The target is a steroid delta-isomerase from the Bacteroidota/Chlorobiota group. The site combines a helical stretch with neighboring strands and loops, and offers a mix of hydrophobic, polar and charged side chains. The binder is a 120-residue nanobody.

Target sequence: MKKLFLLCSMLGSFSLLAQKNSPTDLAQQQLKAYNQRNIEAFLEPYSDSVKVYEFPNKLMYKGKETMRKSYAEMFKSFPELNCTLKSRVVVGNTVIDEEKVFIKKGTPLIHAVAIYKIALGKIQEVYFISEK

Starting nanobody: QWQLVESGGGLVQAGGSLRLSCTASGFTFSLFLMAWYRQTAGNEREWVAFIFPDMRKYYAKSVKGRFTISRDNAKNTVYLQMNSLKPEDTAVYYCATLSSPKDGGGYDHWGQGTPVTVSS

In silico complex, binder last:
């Protein structure tokens, strides 16, 4: 019993230390949580000091807590909010998602691109491109 | 009570500019999506622009490049800067917050509107 418990504990600890999410995994994790309107799961892939830009270089805001405030209210306000991934490109630690966002009936479908830059196991920067 | 009050409308010549303002009260302004819509007589309201709490901005194709939406959270105010105005921009402009749903549907909150007339 103690020998099997020690082995399971070691495997459990090793599994936690070996659980590094790829750039694709992090982008997908936040997308899934967005579509579930689960604020804490949505925020988990992001760095505490994440920077969010309008492409190419206009800083919109920074910090996970600012992100929490805005997305928590959005998730509460729009129970049918849904982001459809249309295409994804991955180059190294960069993920580029083409998205269609449904907010609610009577509003237009939003077509946009989100560019995620990953480092240190977290999304560090986001760049948004909107349809011209 | 949630209130939205538009101002800044008026008469302007084609090619001119106007800046609309909408002052909000009764809710935590910085947390809500704000929108501009416009309406001509006999037609449904037409979406013009969104500004999200995270500061992302989206525009109708007919106004993109000419109109700019912005917000000042310290003043509880959303703006619509309208440049290169055309006669087809003539409408009553409405500020809105697109709404917090309570029972699986949303409730929109609207101002009373500010009229804009663009003369040729």
């Amino acid at each position: 019993m103690k020998k099997l418990f020690l082995l399971c504990s070691m495997l459990g600890s090793f599994s936690l230390l070996a659980q590094k999410n790829s750039p694709t995994d992090l982008a997908q994790q936040q997308l899934k949580a967005y579509n579930q309107r689960n604020i804490e799961a949505f925020l988990e892939p992001y760095s505490d000091s994440v920077k969010v830009y309008e492409f190419p270089n206009k800083l919109m805001y920074k910090g996970k807590e600012t992100m929490r405030k805005s997305y928590a209210e959005m998730f509460k306000s729009f129970p049918e909010l849904n982001c459809t991934l249309k295409s994804r490109v991955v180059v190294g630690n960069t993920v580029i998602d083409e998205e269609k966002v449904f907010i609610k009936k009577g509003t237009p479908l939003i077509h946009a691109v989100a560019i995620y830059k990953i480092a240190l196991g977290k999304i560090q920067e986001v760049y948004f491109i909107s349809e011209k | 009570q949630w209130q939205l009050v538009e101002s800044g409308g008026g008469l302007v010549q084609a090619g001119g500019s106007l800046r609309l303002s909408c002052t909000a009260s009764g809710f935590t302004f910085s947390l809500f999506l704000m929108a501009w819509y416009r309406q001509t007589a006999g037609n449904e309201r037409e979406w013009v622009a969104f500004i999200f709490p995270d500061m992302r901005k989206y525009y109708a194709k007919s106004v993109k490049g000419r109109f700019t939406i912005s917000r000042d959270n310290a003043k509880n105010t959303v703006y619509l800067q309208m440049n290169s105005l055309k006669p087809e921009d003539t409408a009553v402009y409405y500020c809105a917050t697109l709404s917090s749903p309570k029972d699986g549907g949303g409730y929109d909150h609207w101002g009373q509107g500010t009229p804009v007339t663009v003369s040729s």

All structures here are computed models, so every effect on binding is a prediction rather than a measurement. Numbering runs sequentially along each chain, without an antibody scheme. Substitutions are always in the binder, and each design is compared with the parent sequence, meaning the best one so far.

## Design 1: F50S

F50S, in CDR2, is predicted to be deleterious. In the parent sequence, the phenylalanine ring lies against target I103, T107, P108 and I110, a largely nonpolar patch where a loop runs into a strand. The variant cannot be placed reliably on the target, but serine is probably too small and polar to cover that surface.

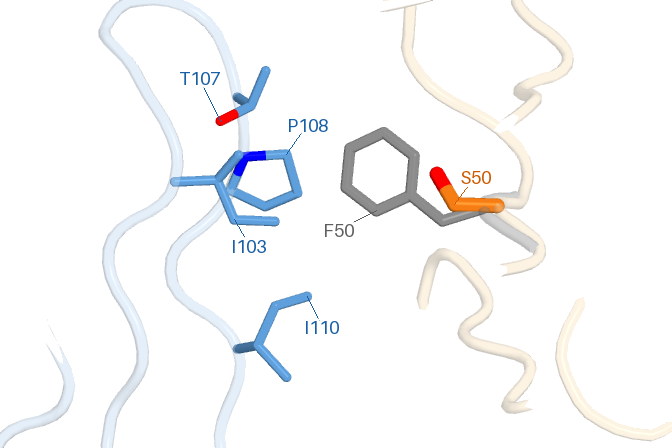
F50S laid onto the parent's pose, with the old side chain in gray, the new one in orange and target I103, T107, P108 and I110 in blue. Only one of the repeated predictions is pictured each time, with dashes for its possible hydrogen bonds; the text counts only contacts that most of the models share.

## Design 2: D108T

The predicted effect of D108T, in CDR3, is negative. The aspartate forms a salt bridge with K104 in a target loop. Threonine can hydrogen-bond but has no charge to offer the lysine, so losing the ion pair is the likely cost, although the variant's model is too uncertain to show it.

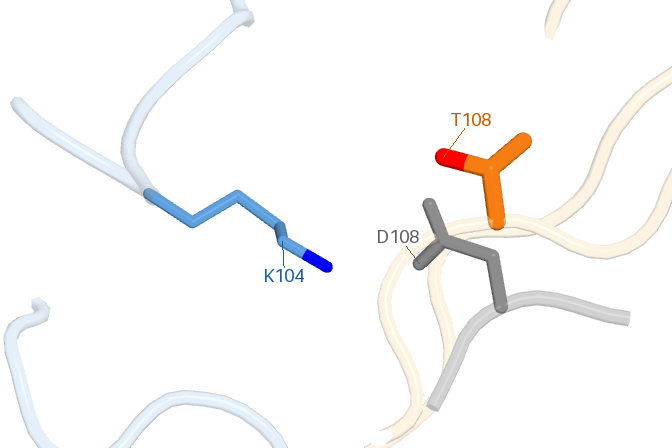
D108T beside target K104.

## Design 3: F50W

F50W puts a larger aromatic ring into CDR2 and is predicted to be deleterious. No dependable arrangement emerges to replace the phenylalanine's contacts with target I103, T107, P108 and I110. With serine and tryptophan both disfavored, this patch seems to select for size and shape as well as nonpolar surface.

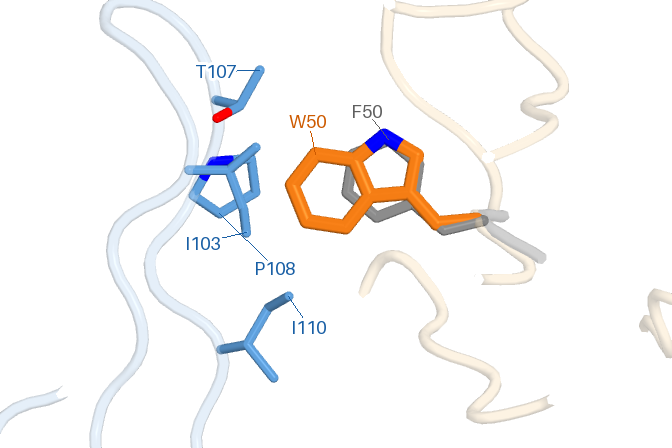
F50W with target I103, T107, P108 and I110.

## Design 4: R56Q and S100T

R56Q in CDR2 comes together with S100T in CDR3, and the predicted effect is negative. Binder R56 rests on target M60 and F128 and hydrogen-bonds to target Y71, whereas binder S100 only grazes target S77. Glutamine lacks arginine's reach and charge, which makes it the natural suspect. However, the variant has no trustworthy pose, and the two substitutions cannot be separated.

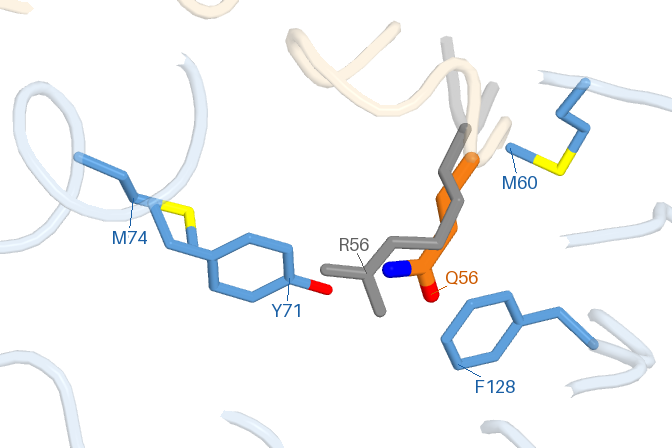
R56Q among target M60, Y71, M74 and F128.

## Design 5: F52L

Also in CDR2, F52L is predicted to be deleterious. The ring bridges target M74, on the helix, and target I103, in a loop. Leucine is still hydrophobic, but its shorter, branched side chain may not span both residues. The model leaves its actual contacts unresolved.

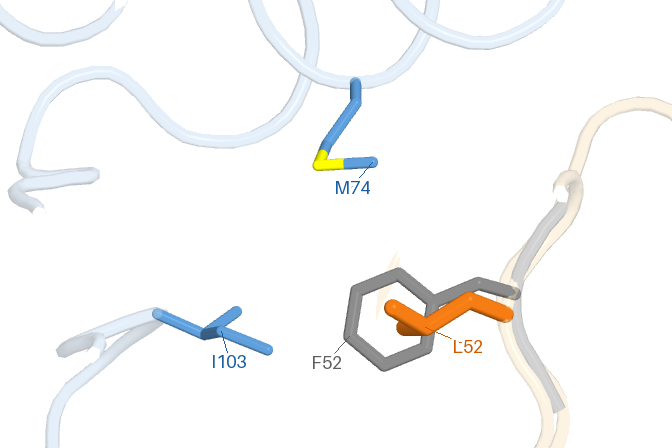
F52L with target M74 and I103.

## Design 6: G104V

For G104V, in CDR3, the predicted effect is negative. The glycine has no consistent contact with the target and the variant has no settled placement, so contacts do not explain the result. One possibility is that the loop needs a backbone conformation that glycine adopts easily and valine resists.

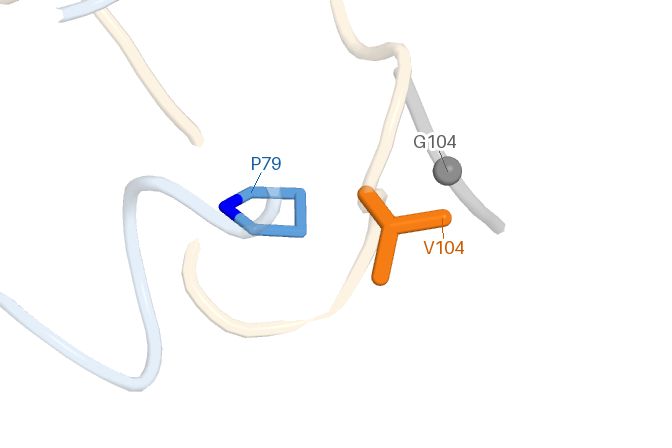
G104V shown with target P79.

## Design 7: R56I

The CDR2 substitution R56I is predicted to be deleterious. Arginine does two jobs here, lying against target M60 and F128 while hydrogen-bonding to target Y71. Isoleucine could offer nonpolar surface, but it is shorter and has no polar tip. Either difference might matter, and the modeled complex is too uncertain to say which.

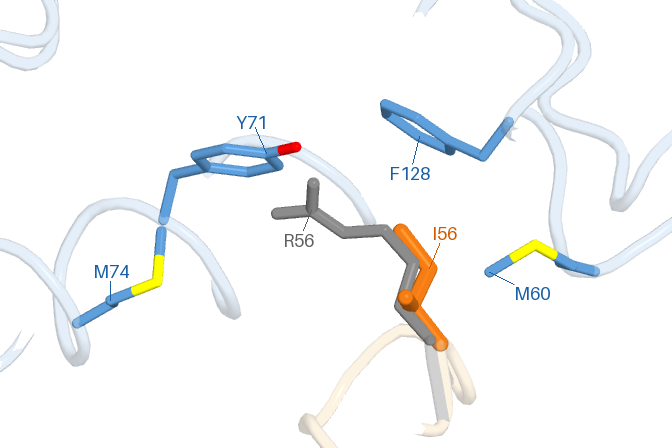
R56I laid onto the parent's pose, with target M60, Y71, M74 and F128.

## Design 8: Y58F

Y58F removes a hydroxyl from CDR2 and is predicted to be beneficial. Both rings sit against target I110 and S130, so no new contact accounts for the gain. The hydroxyl makes no evident hydrogen bond to the target, and removing it may save the cost of partly burying an unpaired polar group. Y58F is carried forward into the parent sequence.

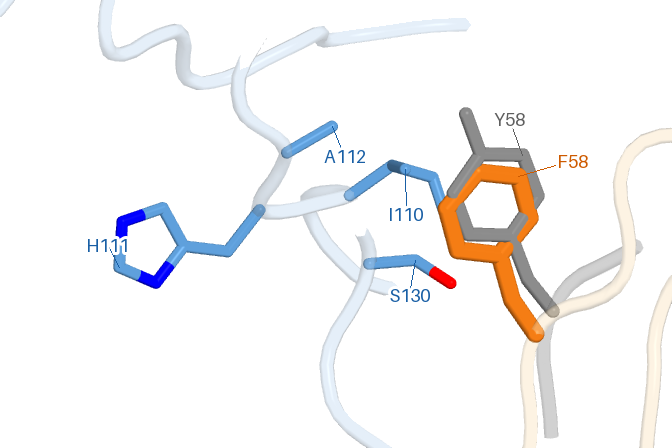
Y58F with target I110, H111, A112 and S130.

## Design 9: F32Y and L98V

Together, F32Y in CDR1 and L98V in CDR3 are predicted to be strongly deleterious. In the parent sequence, binder F32 leans on target E73 and binder L98 on target F78, while the variant finds no convincing orientation. Valine may fall short of the target's ring, or the added hydroxyl may be hard to accommodate. Neither substitution can be blamed individually.

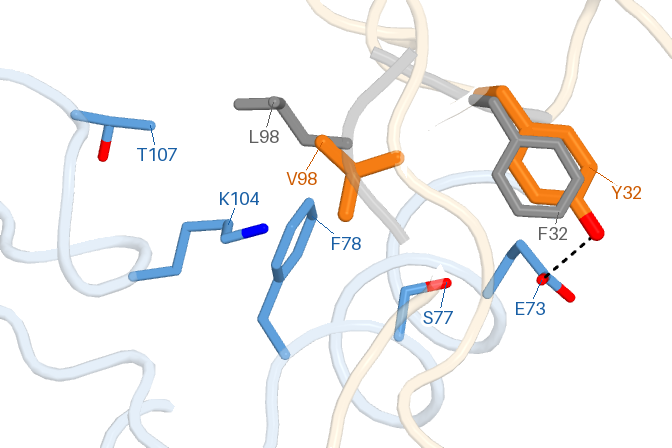
L98V and F32Y with target E73, S77, F78, K104 and T107.

## Design 10: G104Y

G104Y, in CDR3, has a strongly negative predicted effect. The glycine has no regular target contact to lose, and the variant cannot be positioned with confidence. Since valine is also disfavored, the loop may need glycine's flexibility or simply have little room for a large side chain.

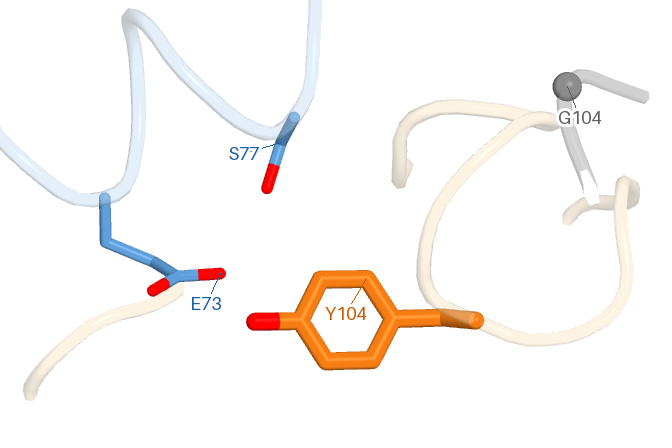
G104Y laid onto the parent's pose, with target E73 and S77.

## Design 11: P101S

With P101S, in CDR3, the predicted effect is strongly positive. The proline meets target P79 in the starting model but has no persistent contact in the current parent, and serine only brushes target E73 and S77. Such light contacts hardly explain so large a change. More plausibly, removing proline's backbone constraint lets CDR3 settle better beside the target helix. P101S joins Y58F in the parent sequence.

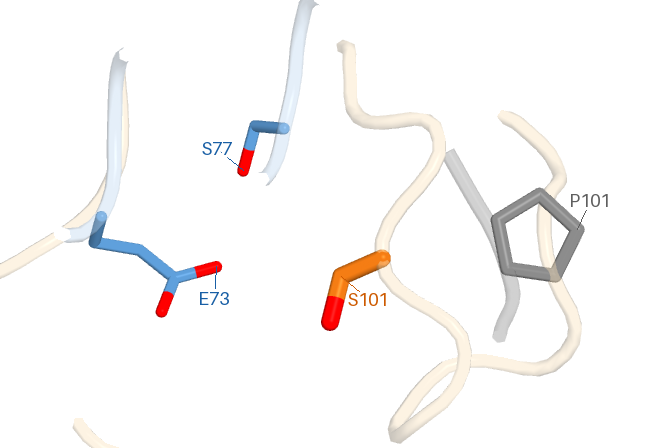
P101S with target E73 and S77.

## Design 12: M55I

M55I, in CDR2, is predicted to be deleterious. Either side chain only skims target M60, and the differences appear elsewhere. Binder F50 loses its contact with target I103, and binder D103 comes close to target E73, bringing two negative charges together. Isoleucine branches next to the backbone, which may alter the loop enough to disturb the wider fit.

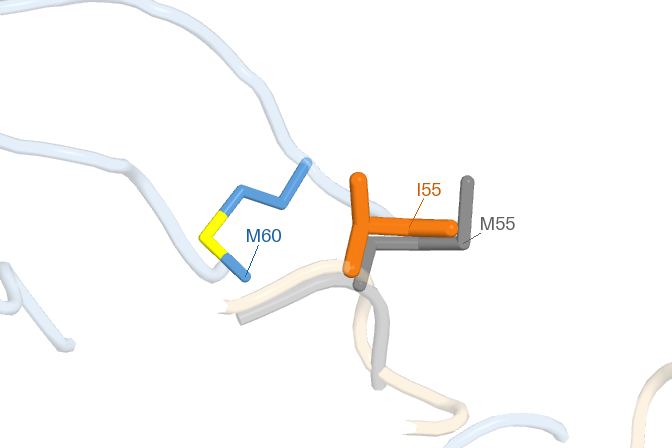
M55I beside target M60.

## Design 13: F32L

In CDR1, F32L has a negative predicted effect. Phenylalanine lies against target E73, whereas leucine keeps no stable contact with the target. The hydrogen bond from binder S99 to target S77 also disappears. This suggests that the ring both touches the helix and helps hold CDR3 against it.

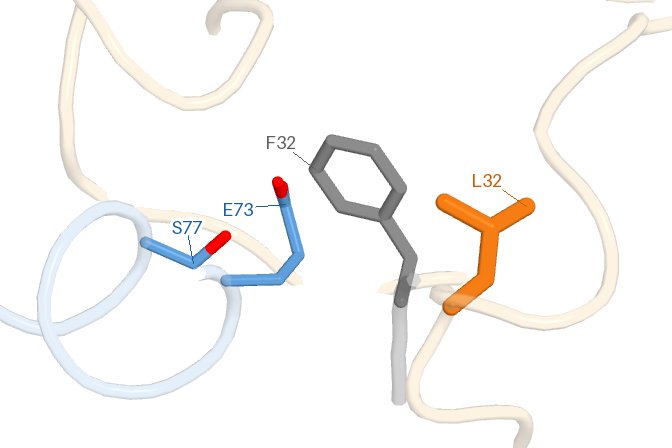
F32L with target E73 and S77.

## Design 14: F50I

The predicted effect of F50I, in CDR2, is negative. Isoleucine retains contact with target T107 but gives up target I103, P108 and I110. Elsewhere, binder Y37 gains a hydrogen bond to the backbone of target G106, while binder K64 no longer rests on target E131. Taken with serine and tryptophan, this points to a flat ring of phenylalanine's size as the best match among those tried.

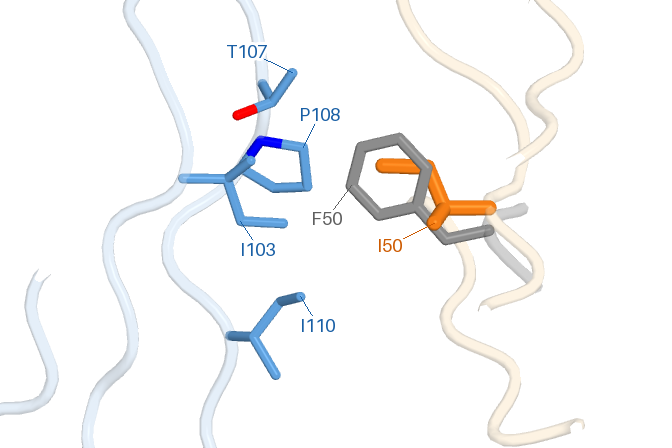
F50I with target I103, T107, P108 and I110.

## Design 15: R56V

R56V, in CDR2, is predicted to be strongly deleterious. Valine still meets target M60 and F128, but the nanobody shifts on the target. The arginine's hydrogen bond to target Y71 is absent from the current parent's model, so its loss is not the explanation. Length is a likelier common thread, since glutamine, isoleucine and valine are all shorter than arginine, and the binder may have to move for valine to reach.

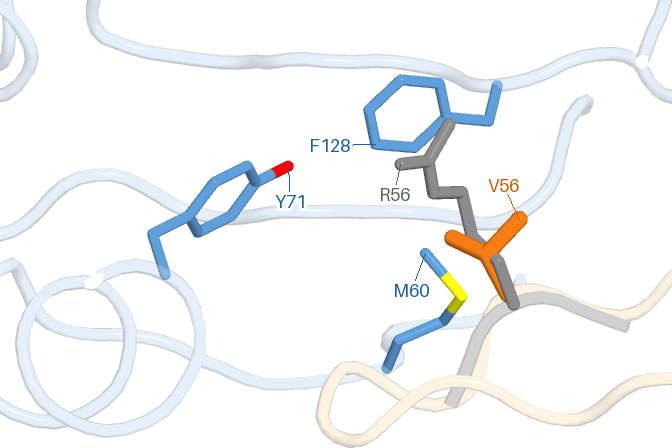
R56V with target M60, Y71 and F128.

## Design 16: M55G and S99T

M55G in CDR2, paired with S99T in CDR3, is predicted to be beneficial. Little changes locally: glycine, like methionine, makes only marginal contact with target M60, and threonine preserves serine's hydrogen bond to target S77. Binder R56, however, regains its hydrogen bond to target Y71. Glycine may give the adjacent arginine room to adjust, or threonine may steady CDR3, but the credit belongs to the pair. Both are kept.

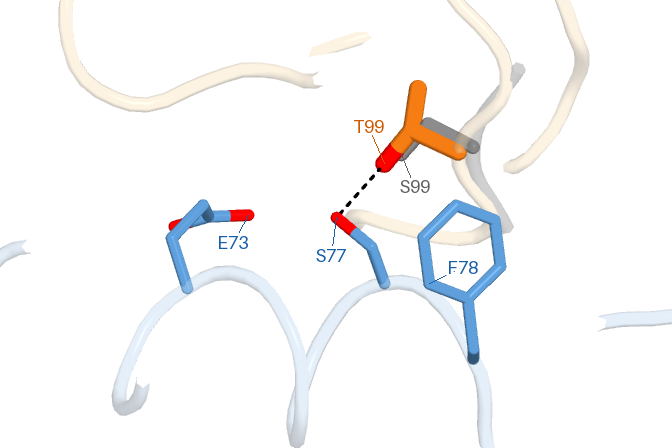
S99T with target E73, S77 and F78.

## What this target wants

Design 16 is the best of the series. It carries M55G, Y58F, S99T and P101S, is predicted to be a large improvement on the starting nanobody, and has a confidently modeled interface.

Final nanobody: QWQLVESGGGLVQAGGSLRLSCTASGFTFSLFLMAWYRQTAGNEREWVAFIFPDGRKFYAKSVKGRFTISRDNAKNTVYLQMNSLKPEDTAVYYCATLTSSKDGGGYDHWGQGTPVTVSS

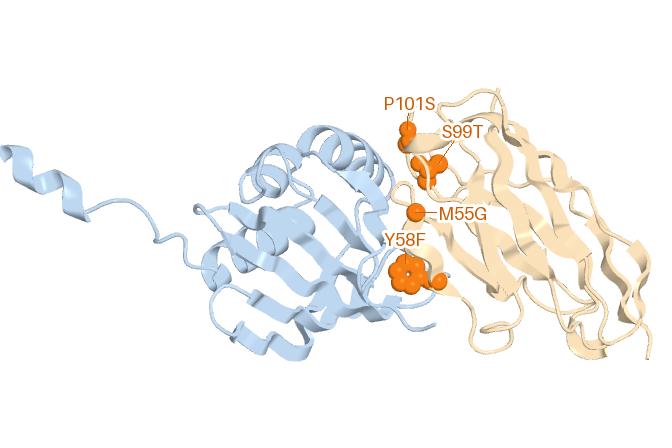
The whole final complex, with the target in pale blue, the binder in pale orange and the side chains that differ from the start as orange spheres.

The predictions favor a CDR2 built around phenylalanines. Binder F50 covers target I103, T107, P108 and I110, binder F52 spans target M74 and I103, and binder F58 lies on target I110 and S130. They also favor arginine at binder position 56, long enough to lie against target M60 and F128 while reaching target Y71.

Around the helix, the models favor keeping binder F32 against target E73, with binder L33 and L98 on target F78. Small polar residues suit the next part of CDR3, where binder T99 and S100 hydrogen-bond to target S77 and serine is much preferred to proline at position 101. Two salt bridges complete the modeled interface, binder D108 with target K104 and binder K64 with target E131, though only the first is probed by substitution.

The predictions argue against resizing the rings at binder positions 50 and 52, exchanging binder F32 for leucine, shortening binder R56 or neutralizing binder D108. They also disfavor isoleucine at binder position 55, and valine or tyrosine in place of binder G104. At loop positions that scarcely meet the target, the preferred designs carry small residues, probably because these let the contacting side chains settle into place.